# Nanobody substitutions at the interface with a NIPSNAP domain-containing protein

The target was a NIPSNAP domain-containing protein.

Target sequence: MSQYQLRVYTLRSPEALVAYENIWSQHIPGMAKHRITTHGVWTVPAAPGSEEPQLYALVSYRDADDVQERLEAYLSSPEFRADMEGFDISQIVGVAESVLTPTADSPLR

Starting nanobody, numbered sequentially along the chain: QVQLQESGGGLVQPGGSLRLSCAASGFTFSDEDMYWVRQAPEKGLEWVSTIKPDDGSTYYKDSVKGRFTVSRDNAKNTLYLQMNSLKPEDAAQYYCARDLEILFPSGYRGQGTQVTVSS

Predicted starting complex, target first:
Amino acid sequence: MSQYQLRVYTLRSPEALVAYENIWSQHIPGMAKHRITTHGVWTVPAAPGSEEPQLYALVSYRDADDVQERLEAYLSSPEFRADMEGFDISQIVGVAESVLTPTADSPLR
Amino acid sequence: QVQLQESGGGLVQPGGSLRLSCAASGFTFSDEDMYWVRQAPEKGLEWVSTIKPDDGSTYYKDSVKGRFTVSRDNAKNTLYLQMNSLKPEDAAQYYCARDLEILFPSGYRGQGTQVTVSS
Repeated sequence: MSQYQLRVYTLRSPEALVAYENIWSQHIPGMAKHRITTHGVWTVPAAPGSEEPQLYALVSYRDADDVQERLEAYLSSPEFRADMEGFDISQIVGVAESVLTPTADSPLR
Repeated sequence: QVQLQESGGGLVQPGGSLRLSCAASGFTFSDEDMYWVRQAPEKGLEWVSTIKPDDGSTYYKDSVKGRFTVSRDNAKNTLYLQMNSLKPEDAAQYYCARDLEILFPSGYRGQGTQVTVSS
């Protein structure tokens, strides 16, 4: 079974969310070259009284692959560096990650 | 191979101080943006501080401004976080990260160092 990772990014502002959303559209094909599959990318607006919206991304790694090795290869790639050029990382105020194992009948396995 | 090793965590009382260190190898440390991040149970990972290589500019999460100071010693390939006036909400596992690796927690190179704040 594939290992799934759900990441939740908290952005400093709606403008930062738009910028990061555009970066993630570029990440999808770049990750695919490294056998990292993107299953969805979603946005969640800031709660009332907050300016910190969120971006959710669900990815998976093949069960035959070493997750850290795949991720290190992607993070060292020219694709990733190009995607991130000019982005101010301080606009990301939080990152959470959950490692998910599909249940036996999950549509994503 | 890139390696980062965090140290200096421990148990302190509220209002206490700790100094974290991050020993780096396997890359040109002086050329890299360096970051401190932390992870508390059920809070996810939070950015804490950034130090830039160019002009040495420092940036902080609002809740730690005035209490935490990030610094670097390029001759020793070491990143530091001086934490003063510690509060219970600062308790977390602290990691250092270079460049954009902070966005991918499964890619962190170090094991982190635990900071516990209790009376």

All structures were computed rather than measured, so every effect on binding is a prediction.

## The CDR1 and CDR3 contacts

Following Tyr35Arg/Ser106Pro in the binder, the complex showed impaired predicted binding. Tyr35 had rested against target Ile89, and Ser106 had hydrogen-bonded to target Gln5 and Glu97. The variant could not be placed reliably, and neither substitution could be blamed alone. The starting design remained the baseline.

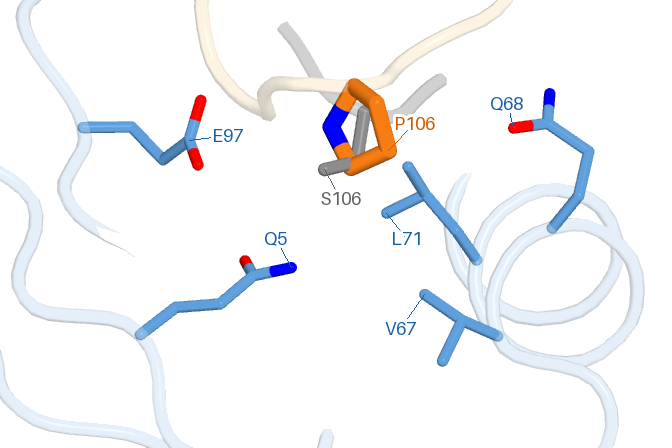
Ser106Pro, with the old side chain gray, the new one orange, and target residues including Gln5, Gln68 and Glu97 blue. Dashes in these pictures mark polar contacts in a single prediction; the text counts only contacts that most of the models share.

Against the target, the Glu101Arg/Gly107Ala variant was predicted to perform better than the baseline. Glu101 had only grazed target Leu75, whereas arginine packed against it, formed a salt bridge with target Glu72 and hydrogen-bonded to target Ser76. Ala107 settled against target Leu71, which glycine had hardly reached. Elsewhere, binder Asp62 paired with target Arg12 and binder Ser106 gained a backbone hydrogen bond to target Gln68, while binder Arg109 lost its bridge to Glu72. Charge complementarity and added packing may both have helped. Both substitutions entered the baseline.

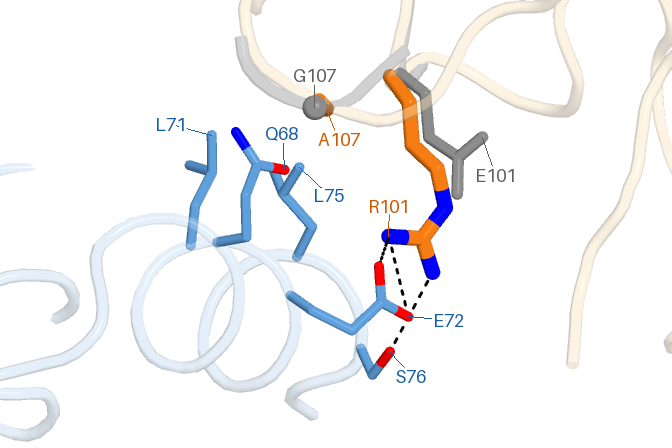
Glu101Arg/Gly107Ala beside target Gln68, Leu71, Glu72, Leu75 and Ser76.

## The surface around target Ile89

Modeling suggested that Leu103Ile greatly hindered recognition of the target. Isoleucine kept the backbone hydrogen bond to target Tyr9 and the contacts with target Ile89 and Ile92, but leaned on target Tyr20 instead of Tyr9. Binder Asp62 also lost its salt bridge. Since these side chains are isomers, shape probably mattered more than hydrophobicity.

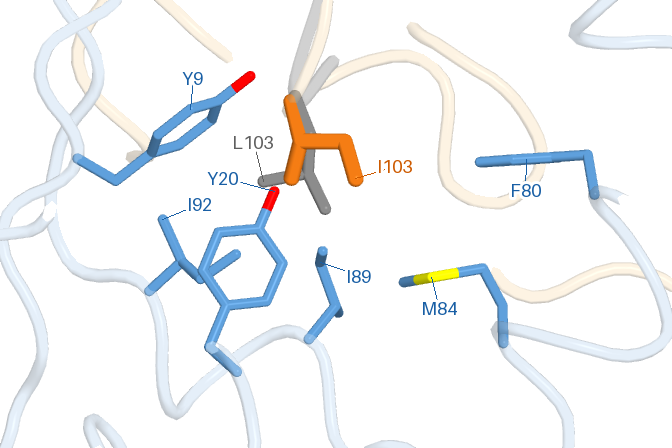
Leu103Ile among target Tyr9, Tyr20, Ile89 and Ile92.

When Ile102Gly was modeled, the complex was strongly destabilized. Isoleucine had lain against target Ile89, and no dependable binding arrangement emerged without it. Glycine removes nonpolar surface and loosens the backbone, either of which could explain the loss.

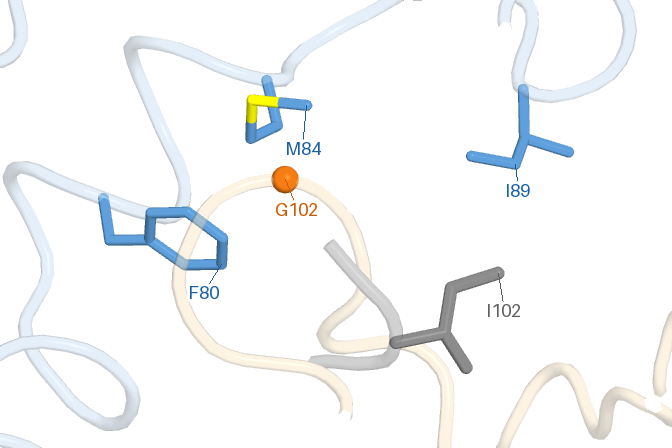
Ile102Gly overlaid on the baseline pose, near target Phe80, Met84 and Ile89.

## The end of CDR3

The Tyr108Leu variant's predicted engagement with the target intensified, and it became the baseline. Neither side chain touched the target consistently. Binder Arg98 gained a salt bridge with target Glu72, while binder Leu100 lost contact with target Ile89. The effect may have been indirect, as contacts at position 108 did not explain it.

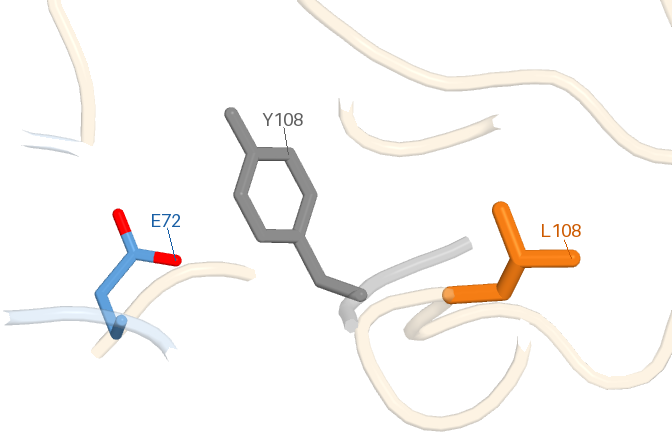
Tyr108Leu shown with target Glu72.

## The strand around target Val95

Given Ile102Trp, the variant was expected to surpass the baseline in binding. The larger side chain exchanged target Ile89 for target Ile92 and Val95. Binder Trp47 gained a main-chain hydrogen bond with target Val93, and binder Leu100 returned to Ile89. The broad indole ring plausibly helped seat the nanobody along this nonpolar stretch. Trp102 was carried forward.

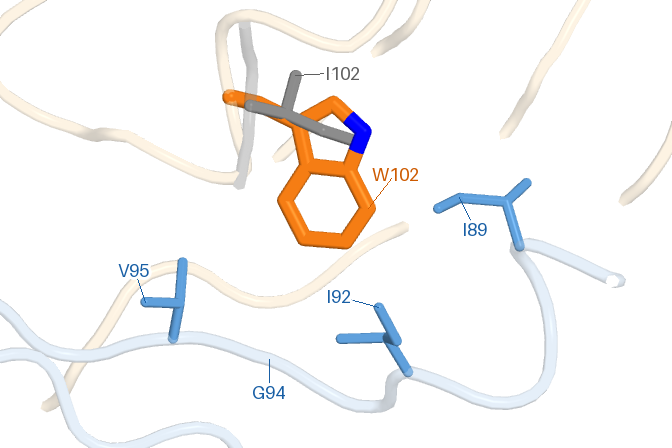
Ile102Trp beside target Ile89, Ile92, Gly94 and Val95.

Following Trp102Val, the complex showed severely impaired predicted binding. Valine touched target Ile89, as isoleucine had, and gave up target Ile92 and Val95. A nonpolar side chain apparently needed enough reach to cover that surface.

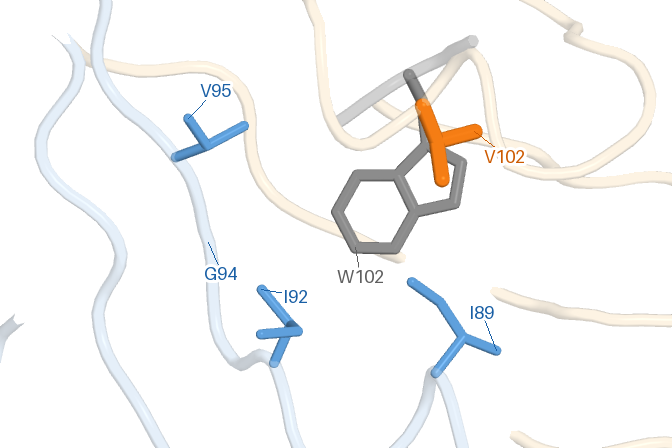
Trp102Val beside target Ile89, Ile92, Gly94 and Val95.

Against the target, the Pro105Arg variant performed worse than the baseline in the predictions. Proline had fitted against target Val95 and Glu97. Arginine retained only Glu97 and formed no salt bridge despite its opposite charge. Binder Trp102 picked up target Ile89, but the binder lost the Trp47 main-chain bond, the Asp62 bridge and the packing of Leu103 on target Tyr9. Proline's rigid ring may have supported the wider fit.

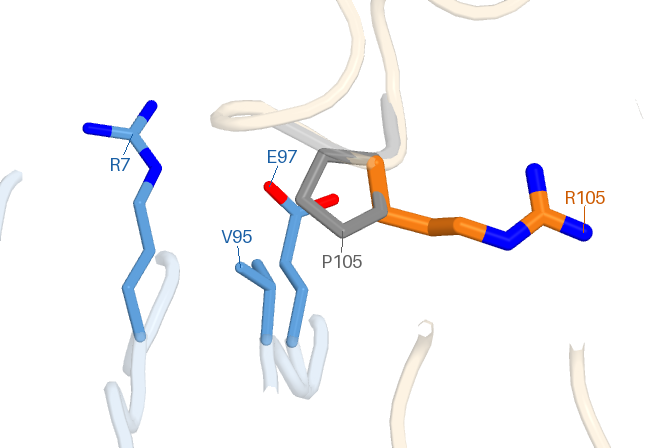
Pro105Arg near target Arg7, Val95 and Glu97.

## The target's Glu72 helix and Tyr9

Modeling suggested that Arg101Thr sharply hindered recognition. Arginine had engaged target Glu72, Leu75 and Ser76, whereas the variant had no trustworthy placement. Short, branched and uncharged, threonine was probably unable to span that part of the helix.

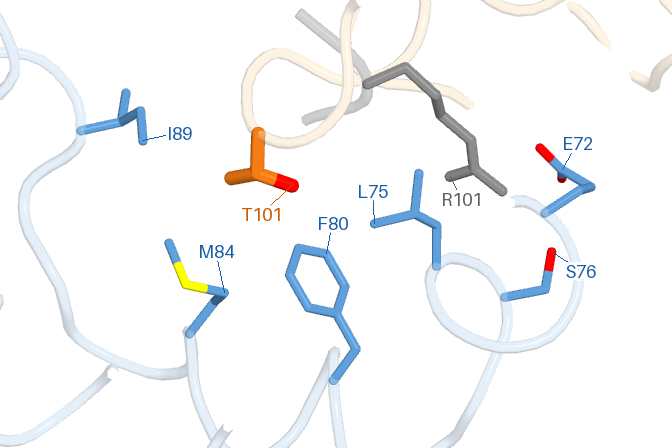
Arg101Thr overlaid on the baseline pose, near target Glu72, Leu75 and Ser76.

When Arg98Asn/Leu103Phe was modeled, the complex was greatly destabilized. Asn98 had no lasting contact to replace the bridge to target Glu72. Phe103 added a backbone hydrogen bond to target Arg7 and traded packing on target Tyr9 for Met84 and Phe87. Binder Arg101 and Ser106 both lost hydrogen bonds. The new contacts evidently did not compensate, although the effects of the two substitutions could not be separated.

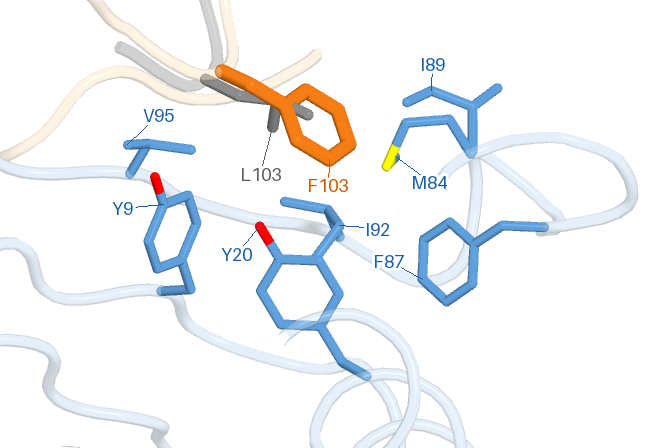
Leu103Phe among target Tyr9, Met84, Phe87, Ile89 and Ile92.

## The polar site at target Gln5 and Glu97

The Ser106Arg variant's predicted engagement faded drastically. Serine had hydrogen-bonded to target Gln5 and Glu97, with backbone hydrogen bonds to target Gln68 and Glu97. Arginine found no stable partner and the nanobody shifted, losing contacts made by its Trp47, Leu103 and Ala107. The site probably could not accommodate so long a side chain.

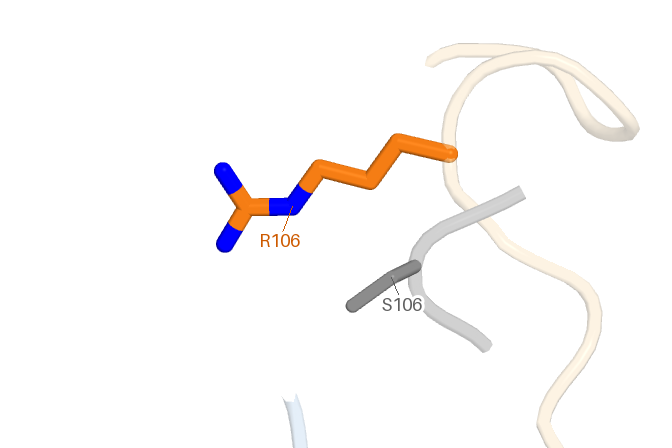
Ser106Arg with the previous binder overlaid on the new pose, and no target residue near enough to draw.

Given Ser106Ile, the variant was expected to fall far short of the baseline in binding. Isoleucine packed against target Glu97 and kept the backbone bond to it, but serine's other hydrogen bonds disappeared. Nonpolar contact seemed a poor replacement for a small hydroxyl group among polar partners.

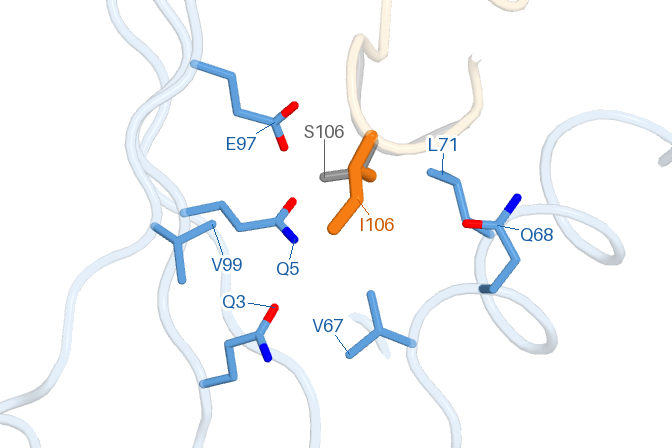
Ser106Ile among target Gln5, Gln68, Leu71 and Glu97.

## The middle of CDR3

Following Trp102Asp, the complex showed much weaker predicted binding. Tryptophan had covered target Ile92 and Val95, while the variant's position on the target was uncertain. Burying a carboxylate against nonpolar residues would likely cost hydration without supplying a partner.

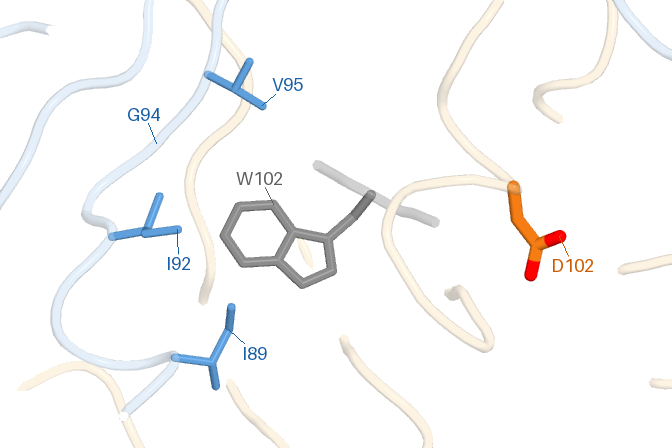
Trp102Asp overlaid on the baseline pose, near target Ile89, Ile92 and Val95.

Against the target, the Arg101Gln variant was predicted to perform worse than the baseline. Glutamine preserved packing on target Leu75 but lost the bonds to target Glu72 and Ser76, and binder Arg109 resumed its bridge to Glu72. The retained packing may explain why glutamine cost less than threonine.

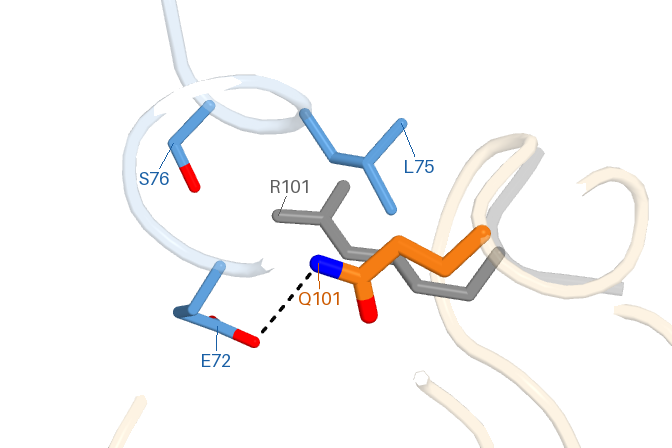
Arg101Gln beside target Glu72, Leu75 and Ser76.

Modeling suggested that Leu100Trp/Pro105Ile severely hindered recognition. Trp100 kept target Phe80 and Ile89 but lost Met84. The nanobody moved, and position 105 left target Val95 and Glu97 for Glu72 and Leu75. Binder Trp47 slid from target Ser90 to Val93, binder Leu103 and Phe104 gained contacts, and binder Tyr35 and Asp62 lost theirs. Either substitution could have driven the rearrangement.

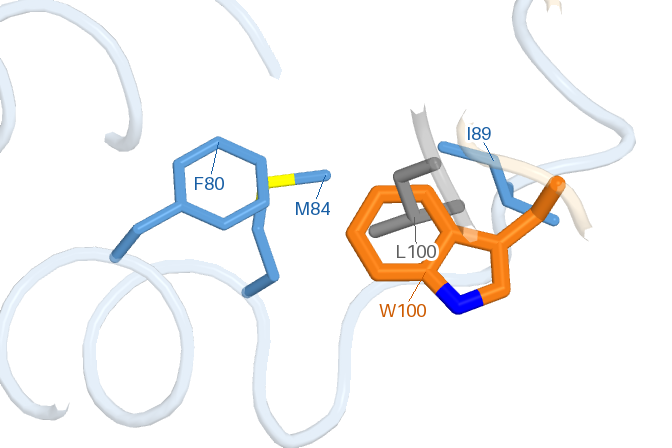
Leu100Trp beside target Phe80, Met84 and Ile89.

When Phe104Gly was modeled, the complex was heavily destabilized. Phenylalanine had nestled among target Arg7, Met31, Leu71, Leu75 and Phe80, and the variant found no convincing orientation. The ring probably anchored the loop in this largely hydrophobic pocket.

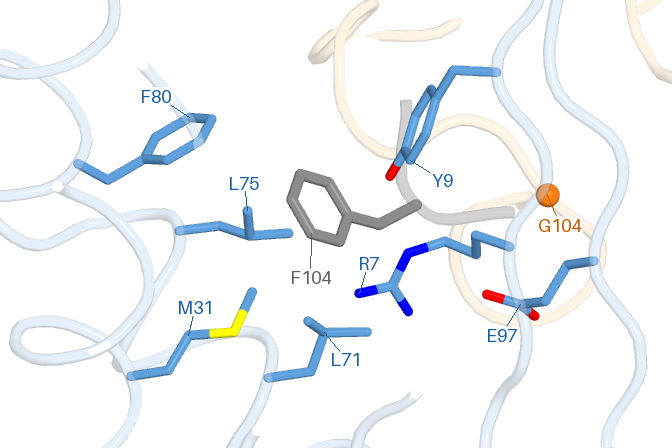
Phe104Gly overlaid on the baseline pose, among target Arg7, Met31, Leu71, Leu75 and Phe80.

## The whole interface

The best design carried Glu101Arg/Ile102Trp/Gly107Ala/Tyr108Leu and was predicted to bind far better than the start, with a confidently modeled interface.

Final sequence: QVQLQESGGGLVQPGGSLRLSCAASGFTFSDEDMYWVRQAPEKGLEWVSTIKPDDGSTYYKDSVKGRFTVSRDNAKNTLYLQMNSLKPEDAAQYYCARDLRWLFPSALRGQGTQVTVSS

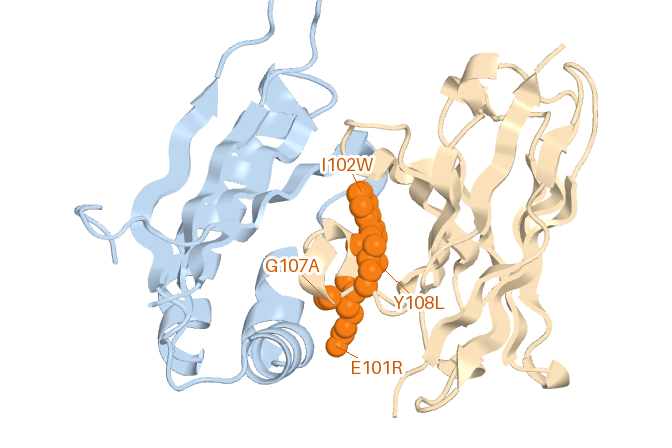
The final complex, with the target pale blue, the binder pale orange and side chains differing from the start as orange spheres.

The predictions favored a binder with a closely fitted hydrophobic CDR3: a large aromatic at 102 over target Ile92 and Val95, leucine at 103 against target Tyr9, and phenylalanine at 104 in the pocket. They also favored a long, positive side chain at 101 facing target Glu72, a small hydroxyl at 106 by target Gln5 and Glu97, proline at 105 and leucine over tyrosine at 108. Binder Tyr35, Arg98, Leu100 and Ala107 contributed contacts but were changed only in pairs, leaving their individual value uncertain. In the binder's framework, Leu45 and Trp47 bonded to the target's strand backbone, and Asp62 paired with target Arg12.

The predictions disfavored shrinking the binder's side chains at 101, 102 or 104, placing an acid at 102, branching close to the backbone at 103, arginine at 105 and bulk at 106.